# Substitutions in a minibinder against LSm5

The target was the U6 snRNA-associated Sm-like protein LSm5 from Alveolata.

Target sequence: MASISAAPSYLPLALIDKCIGSRIWVIMKGDKEIVGTLRGFDDYVNMVMDDVREYTFTPQGKKITHLESILLNGNNITMLAASALGG

Starting binder sequence: SEEMIRVKREYVKLIEEILERWRKRVEEEGLSEEEALEDEDIEKLKEMLIKNQEHLEFAYPFFIKLISGSMSRSEIAEDLKTQLRFLRRVL

Computed backbone of the complex, before any changes:
């Protein structure tokens, strides 16, 4: 039994919903970070993002890739760093 | 706010403590990386994230995977390391 709804005043999906249309910073498995505009997500936190910059951190340095659009698999996402870290 | 910063720092401290216990169990007790993450520590993570959801929403992707049981224990440990590296950089 999931306990996500144990606190009625807490709405985790609603907080992510407020980020739709905004630039968000996605921390992925490994040494990869994604910055882009969130267009949508589902219950598994799979995400569609536009205007994407992908940062890959390697021993040789930072590699930046630009993509018009990307579909992120939620199982590869560790954290979201948006306005929640700007407070 | 002071509450938000305090909660974030408490979360980082919890991760540090869990990973230190995990490392010792792997290195000193010879447990596999999968076995070295204790049930008690997983429950502490769940409790912290549930109790402080408003202040820890950045960890929601990790939280959802944790409560759904979709991660192996070694995957949990790896996600914790990733969170710690990032949080130390921004806090």
């Amino acid at each position: 039994m999931a306990s996500i709804s144990a606190a009625p005043s807490y709405l985790p999906l609603a907080l992510i919903d407020k980020c739709i249309g905004s630039r968000i910073w996605v921390i992925m498995k490994g040494d990869k970070e994604i910055v882009g505009t969130l267009r949508g997500f589902d219950d598994y936190v799979n995400m569609v993002m536009d205007d994407v910059r992908e940062y890959t951190f390697t021993p040789q340095g930072k590699k930046i890739t630009h993509l018009e659009s990307i579909l992120l698999n939620g199982n590869n996402i560790t954290m979201l760093a948006a306005s929640a870290l700007g407070g | 706010s002071e509450e938000m910063i305090r909660v974030k720092r408490e979360y980082v401290k919890l991760i540090e403590e869990i990973l230190e216990r995990w490392r010792k169990r792997v290195e000193e007790e010879g447990l596999s990386e999968e076995e070295a993450l204790e049930d008690e520590d997983i429950e502490k993570l769940k409790e912290m994230l549930i109790k402080n959801q408003e202040h820890l929403e950045f960890a929601y992707p990790f939280f959802i995977k944790l409560i759904s049981g979709s991660m192996s224990r070694s995957e949990i440990a790896e996600d914790l390391k990733t969170q710690l590296r990032f949080l130390r950089r921004v806090l």

All structures and outcomes below were predicted by computation, and none was measured in an experiment.

## 1. Pro61Phe

Modelled with the target, the binder's Pro61Phe variant seemed a far weaker binder than the starting design, which served as the reference. Pro61, in helix 3, had rested against target Ile77, Thr78, Met79 and Leu80. With phenylalanine there, no reliable complex emerged. The large ring probably could not fit where compact proline had sat, and the substitution was dropped.

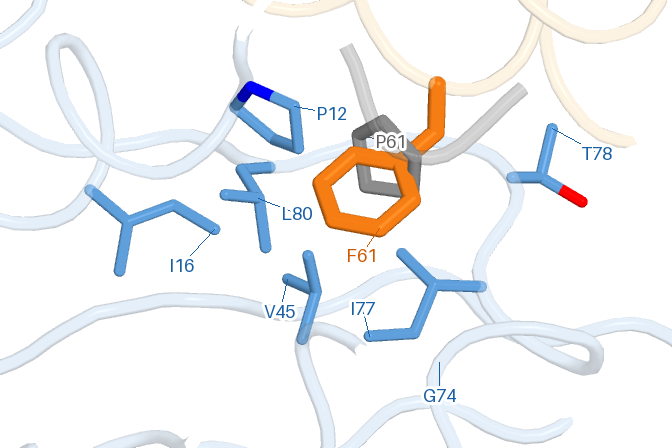
Pro61Phe near target Ile77, Thr78 and Leu80, with the old side chain gray, the new one orange and target residues blue. These views use one predicted model apiece and draw its polar contacts as dashes; the text counts only contacts that most of the models share.

## 2. Phe58Tyr and Tyr60Phe

Phe58Tyr with Tyr60Phe left the predicted hold on the target looser, and neither was kept. Loop residue 58 still touched target Met79 and formed a backbone hydrogen bond with Leu80. In helix 3, Phe60 retained the contacts with target Pro12, Leu13 and Val45 and added Tyr10. Binder Phe86 lost target Ala81, but such small differences did not clearly explain the decline.

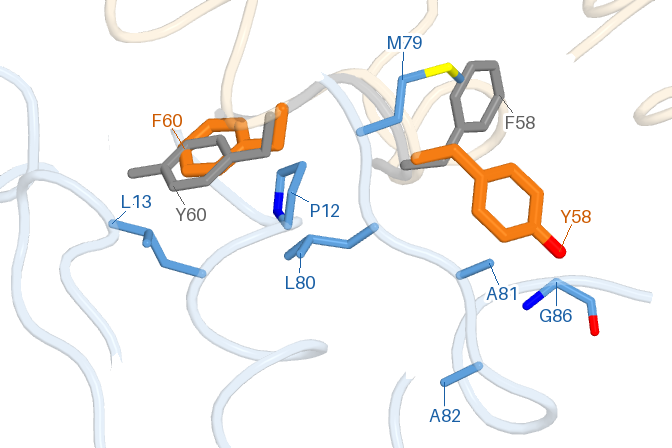
Phe58Tyr and Tyr60Phe beside target Pro12, Leu13, Met79 and Leu80.

## 3. Lys65Phe and Phe86Trp

The variant carrying Lys65Phe and Phe86Trp behaved as a compromised binder in the prediction and was discarded. Lys65, in helix 3, had hydrogen-bonded to the backbone of target Asn75 and Ile77, whereas phenylalanine could only lean on Gly74 and Asn75. In helix 4, Trp86 kept target Trp25, Ile27, Met79 and Ala81 and reached Glu33.

The binder also shifted, its Asp79 meeting target Lys29 and its Leu87 leaving target Met79. The lost hydrogen bonds, the bulkier ring or both may have been responsible.

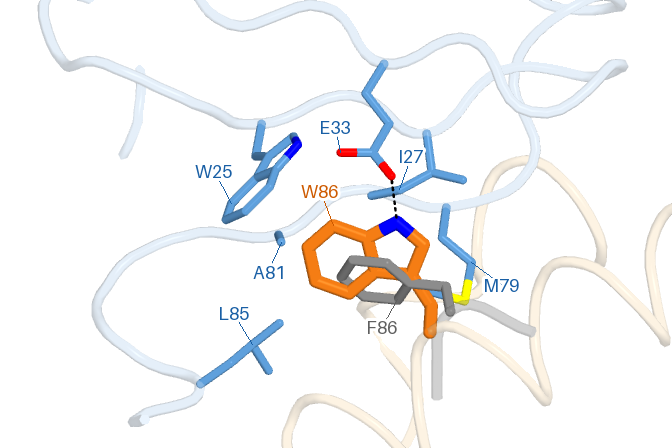
Phe86Trp among target Trp25, Ile27, Glu33, Met79 and Ala81.

## 4. Gln53Val, Phe62Tyr and Phe86Leu

With Gln53Val, Phe62Tyr and Phe86Leu, predicted affinity fell sharply. No dependable pose remained, and the reference stood. Loop residue Gln53 had only grazed target Tyr10 and Pro12, while Phe62 in helix 3 had bonded backbone to backbone with target Thr78. Leucine at 86 may have covered the hydrophobic patch around target Trp25 and Ile27 poorly, although it was not tested alone.

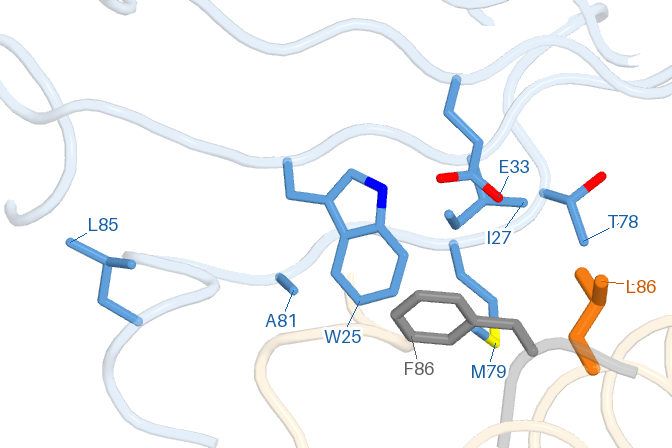
Phe86Leu facing target Trp25, Ile27, Met79 and Ala81.

## 5. Thr82Ser and Arg85Lys

In the model, Thr82Ser and Arg85Lys, both in helix 4, left the binder no better or worse at binding. Ser82 traded packing on target Thr78 for a hydrogen bond to the Gly30 backbone, and Lys85 preserved the salt bridge with target Asp31. Binder Phe62 and Gln83 gained contacts with target Thr78, and binder Ile64 with target Tyr44. Either positive side chain apparently suited position 85, but the pair was not adopted.

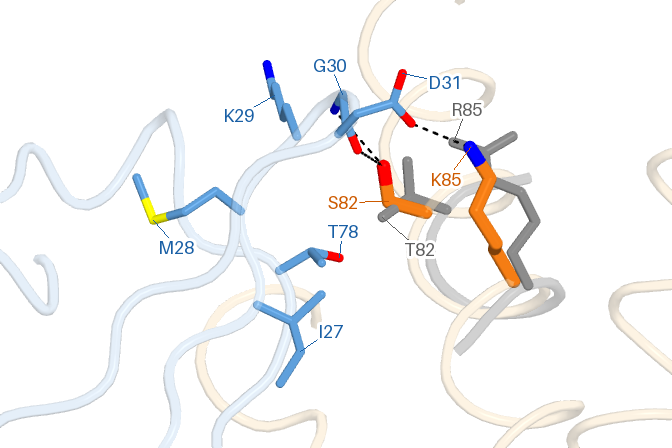
Thr82Ser and Arg85Lys near target Gly30, Asp31 and Thr78.

## 6. Ala77Val

The model suggested that Ala77Val did not affect recognition of the target. This helix 4 position made no lasting contact with either side chain, so the extra methyl groups presumably had no target surface to cover. Alanine stayed.

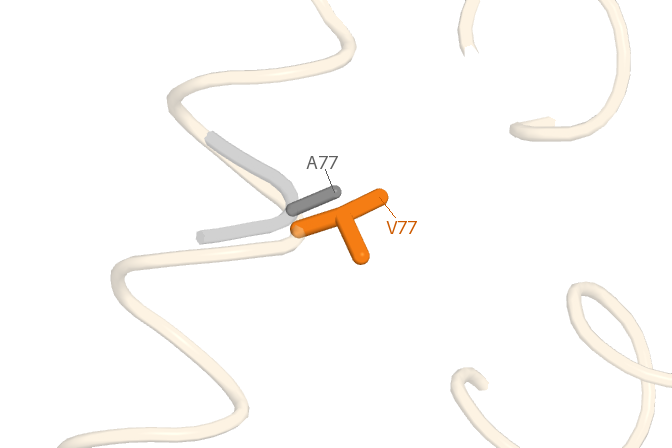
Ala77Val, with no target residue close enough to be drawn.

## 7. Phe58Tyr, Phe63Glu and Arg89Lys

The modelled variant with Phe58Tyr, Phe63Glu and Arg89Lys seemed a much weaker binder and was rejected. Tyr58 kept the backbone bond to target Leu80 but packed against Leu80 and Ala81 instead of Met79, while binder Phe86 lost target Ala81. Lys89, in helix 4, still paired with target Glu33.

Position 63 had no stable target contact before or after. A charge replacing its hydrophobic ring might have unsettled helix 3, but the interface alone did not account for so large a loss.

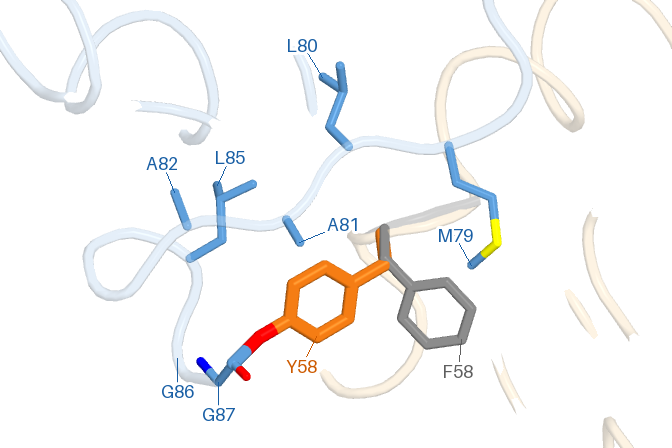
Phe58Tyr beside target Met79, Leu80 and Ala81.

## 8. Glu57Asp

Glu57Asp left the computed hold on the target about as it was, and was not retained. Both acidic side chains lay against target Leu15 from the binder's loop. Neither had a charged partner, which may explain why their length mattered little.

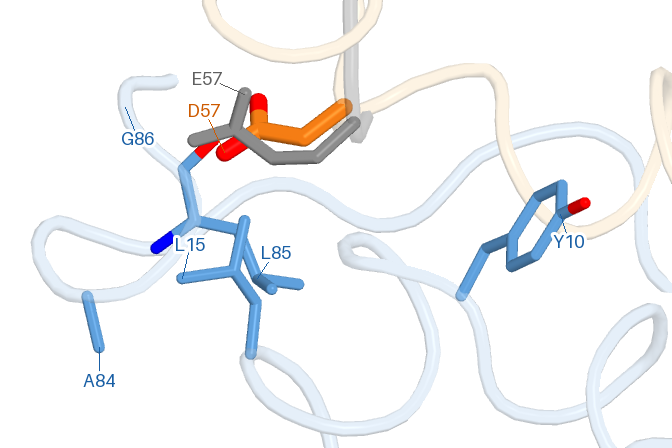
Glu57Asp near target Tyr10, Leu15 and Leu85.

## 9. Gln53Tyr and Gln83Leu

The Gln53Tyr and Gln83Leu variant behaved as a severely compromised binder in the model, with no credible pose, and was set aside. Gln53 had been peripheral, whereas Gln83 in helix 4 had packed against target Thr78 and Met79. Tyrosine may have crowded the region around target Pro12, or branched leucine may have fitted the strand less well than glutamine.

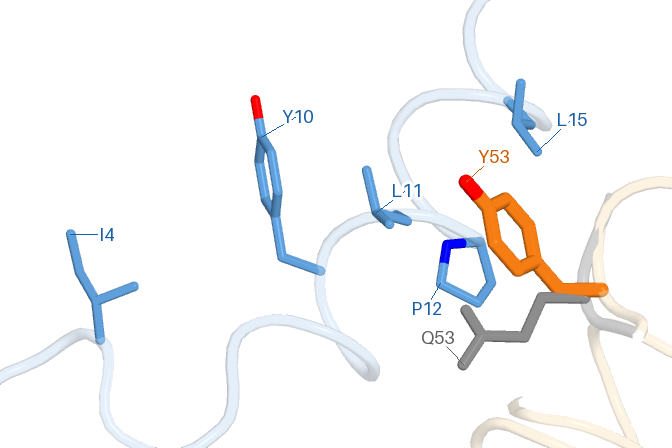
Gln53Tyr near target Tyr10, Leu11 and Pro12.

## 10. Glu54Ile, Phe63Pro and Glu75Asp

With Glu54Ile, Phe63Pro and Glu75Asp, expected affinity dropped steeply, and the complex could not be placed reliably. Loop residue Glu54 had merely brushed target Tyr10, while Glu75 in helix 4 had formed a salt bridge with target Lys29 that shorter aspartate might struggle to make. Phe63 had no steady target contact, but proline lacks a backbone NH and could have distorted helix 3. None was carried forward.

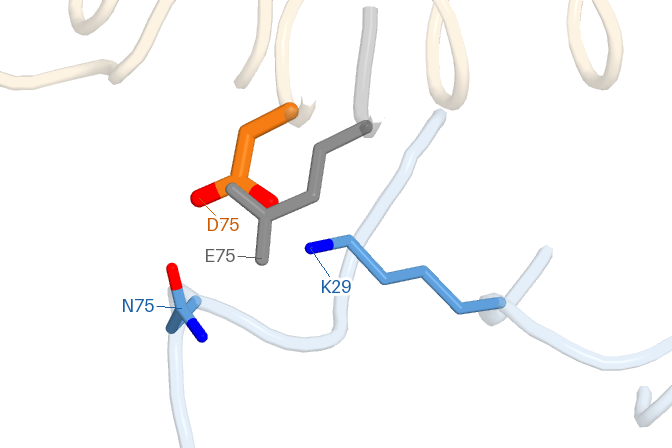
Glu75Asp near target Lys29 and Asn75.

## 11. Glu57Asp, Arg85Tyr and Arg89Lys

In the model, Glu57Asp, Arg85Tyr and Arg89Lys together left the binder far worse at binding, without a trustworthy pose. Glu57Asp had been harmless alone, and Lys89 had reached target Glu33 in variant 7, although that variant also fared badly. Suspicion therefore fell mainly on Tyr85, which could not replace the salt bridge to target Asp31. The reference was unchanged.

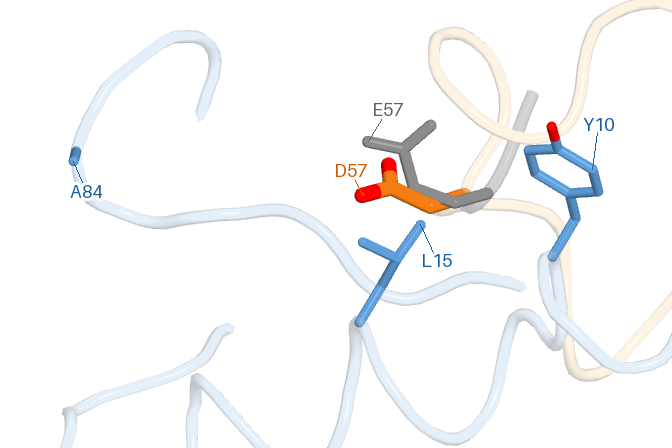
Glu57Asp beside target Tyr10, Leu15 and Ala84.

## 12. Leu87Phe

The model suggested that Leu87Phe made little difference to recognition. Either side chain at this helix 4 position packed against target Met79, though with Phe87 the neighboring binder Phe86 lost target Ala81. The larger ring apparently added nothing useful, and leucine remained.

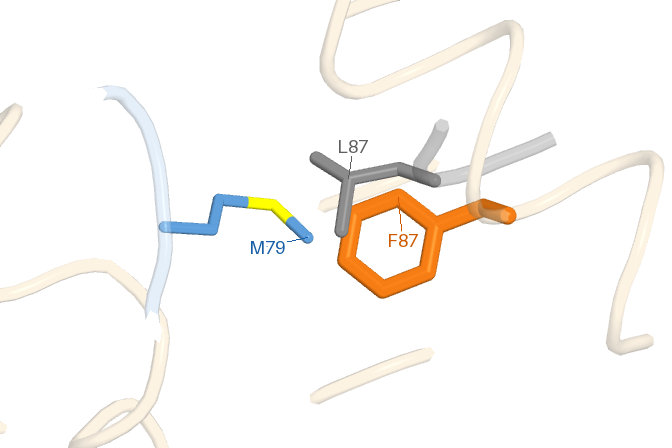
Leu87Phe next to target Met79.

## 13. Phe58Ile and Ile64Val

Modelled in complex, the variant with Phe58Ile and Ile64Val seemed a stronger binder and became the reference. Ile58 kept the packing on target Met79 and the backbone bond with Leu80, and added Ala81. In helix 3, residue 64 switched from target Ile4 to Val45, while binder Glu57 gained target Leu85. Smaller hydrophobic side chains may have let the surfaces settle together, though the separate contributions were unknown.

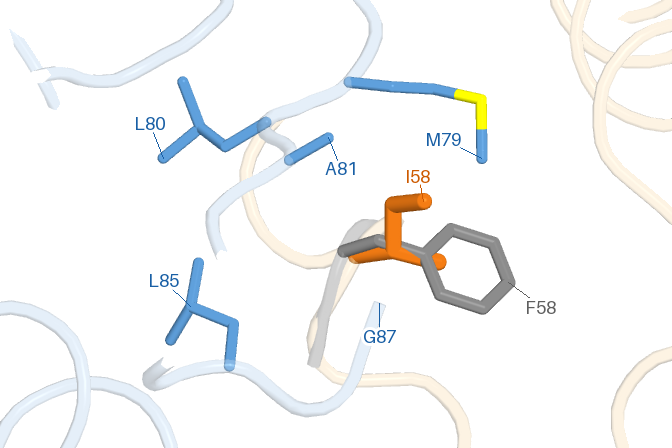
Phe58Ile beside target Met79, Leu80, Ala81 and Leu85.

## 14. Glu57Ala

Glu57Ala tightened the predicted hold on the target and was carried into the new reference. Glutamate had lain against target Pro12, Leu15 and Leu85, whereas alanine touched only Pro12. Binder Ile58 gained target Leu80 and Leu85 but lost Ala81. Binder Gln83 formed a hydrogen bond to target Thr78, and binder Val64 left target Val45.

Burying a carboxylate against nonpolar residues costs favorable interactions with water. Removing that charge plausibly helped, consistent with aspartate, which kept it, having made no difference.

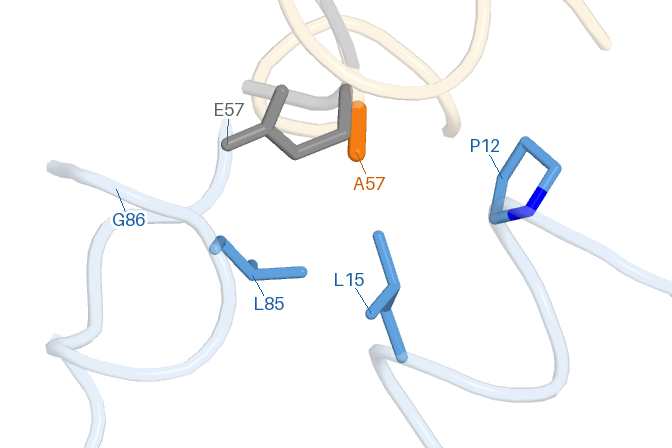
Glu57Ala near target Pro12, Leu15 and Leu85.

## 15. Ile58Asn, Asp79Glu and Thr82Ile

The variant combining Ile58Asn, Asp79Glu and Thr82Ile behaved as an improved binder in the prediction and replaced the reference. Asn58 gave up packing on target Met79, Leu80 and Leu85. It kept the backbone bond with Leu80 and added hydrogen bonds to the main chain of target Leu80 and Gly87.

In helix 4, Glu79 retained its packing and hydrogen bond with target Thr78, and Ile82 stayed on Thr78 too. Both now also reached target Lys29. Elsewhere, binder Lys8 bonded to the backbone of target Leu85, binder Phe86 regained target Ala81, and binder Gln83 lost its hydrogen bond to target Thr78. Satisfying exposed backbone groups and covering Lys29 could both have helped, but no substitution was isolated.

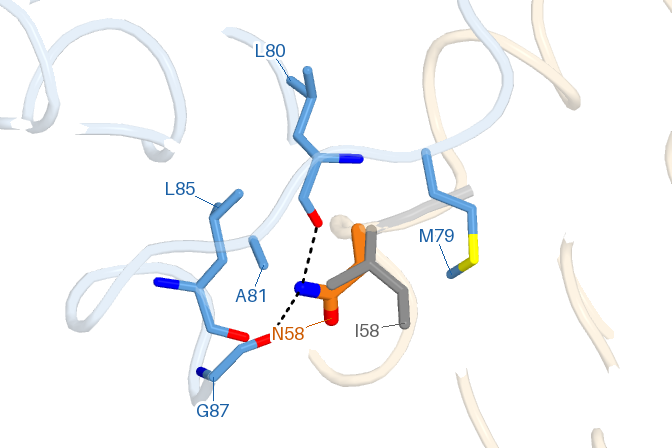
Ile58Asn near target Met79, Leu80, Leu85 and Gly87.

## 16. Gln53Ala

With Gln53Ala, predicted affinity stayed essentially level. Alanine touched target Pro12 as glutamine had, suggesting that the amide contributed little at this loop position. The reference kept Gln53.

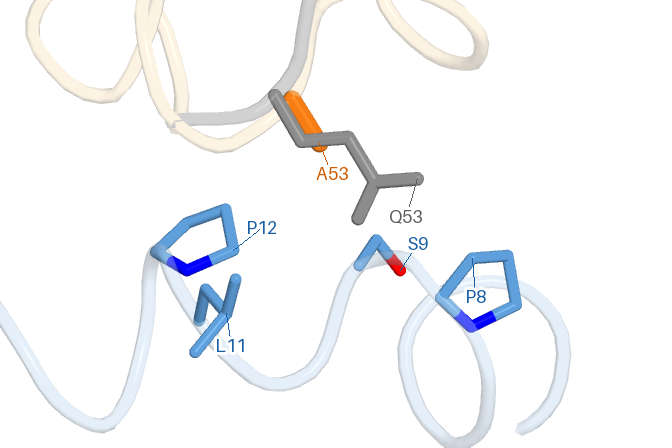
Gln53Ala near target Pro8, Ser9, Leu11 and Pro12.

## 17. Pro61Leu and Arg85Tyr

In the model, Pro61Leu with Arg85Tyr left the binder much worse at binding, and neither was kept. No convincing pose formed. Pro61 had nestled against target Val45, Ile77 and Leu80, and Arg85 had paired with target Asp31. Crowding at 61, as suspected with phenylalanine, or loss of the salt bridge could each have caused the decline.

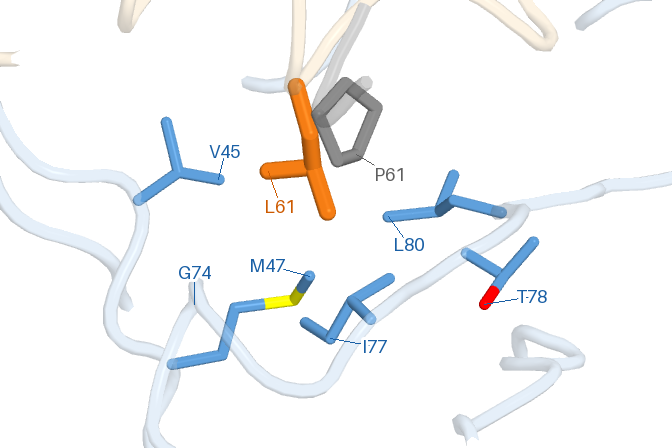
Pro61Leu among target Val45, Ile77, Thr78 and Leu80.

## 18. Glu54Arg and Ile67Glu

The model suggested that Glu54Arg and Ile67Glu greatly hindered recognition, leaving no reliable complex, and both were dropped. Glu54 had only skimmed target Leu11 and Leu15, and Ile67 in helix 3 had made no persistent target contact. The contacts thus offered little explanation, though glutamate at 67 may have disturbed the binder's own hydrophobic packing.

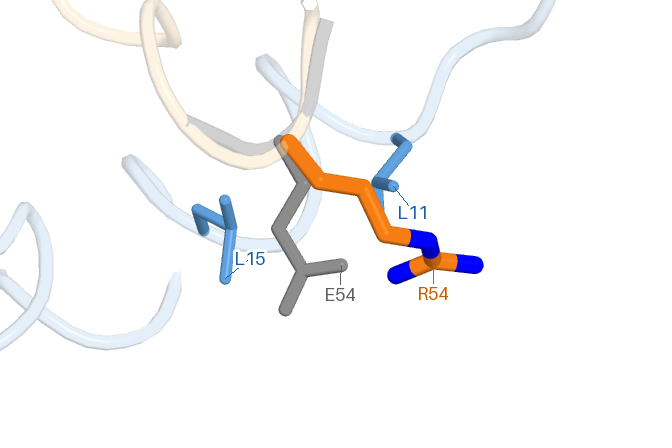
Glu54Arg near target Leu11 and Leu15, with the variant laid onto the earlier design's pose.

## Final design

Variant 15 was the best overall, with a confidently modelled interface and far better predicted binding than the start. It carried Glu57Ala, Phe58Asn, Ile64Val, Asp79Glu and Thr82Ile.

Final binder sequence: SEEMIRVKREYVKLIEEILERWRKRVEEEGLSEEEALEDEDIEKLKEMLIKNQEHLANAYPFFVKLISGSMSRSEIAEELKIQLRFLRRVL

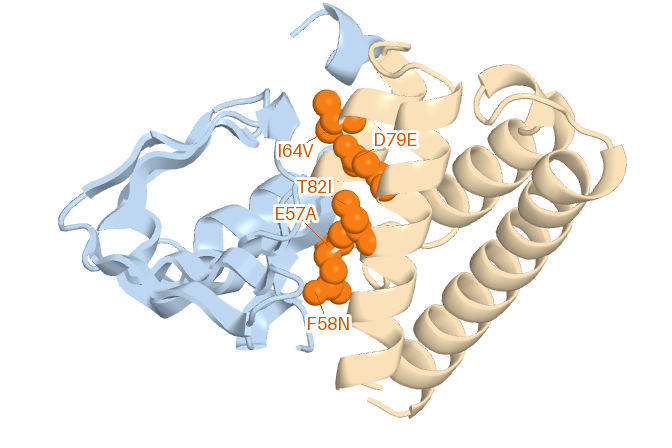
The final complex, with the target pale blue, the binder pale orange and side chains that differ from the start as orange spheres.

## What the predictions favored

The predictions favored a binder gripping the target's Thr78–Ala81 strand, with backbone hydrogen bonds from binder residues 58 and 62 to target Leu80 and Thr78. Nearby they favored small, uncharged Ala57, hydrogen-bonding Asn58, smaller Val64 and, against target Lys29 and Thr78, long Glu79 and hydrophobic Ile82. Of these, only Ala57 was tested alone.

The remaining interface rested on compact Pro61, aromatic Tyr60 against target Pro12 and Leu13, and Phe86 over target Trp25, Ile27 and Met79, flanked by binder Gln83 and Leu87. Binder Lys65 supplied hydrogen bonds to target backbone, while positive charges at binder positions 85 and 89 matched target Asp31 and Glu33.

The clearest things to avoid were a bulky side chain at binder position 61 and an acidic one at 57. More tentatively, since they came in combinations, the predictions disfavored tyrosine at 58 or 85, replacing Lys65 or Phe86, and putting charge or proline in place of the hydrophobic residues of helix 3.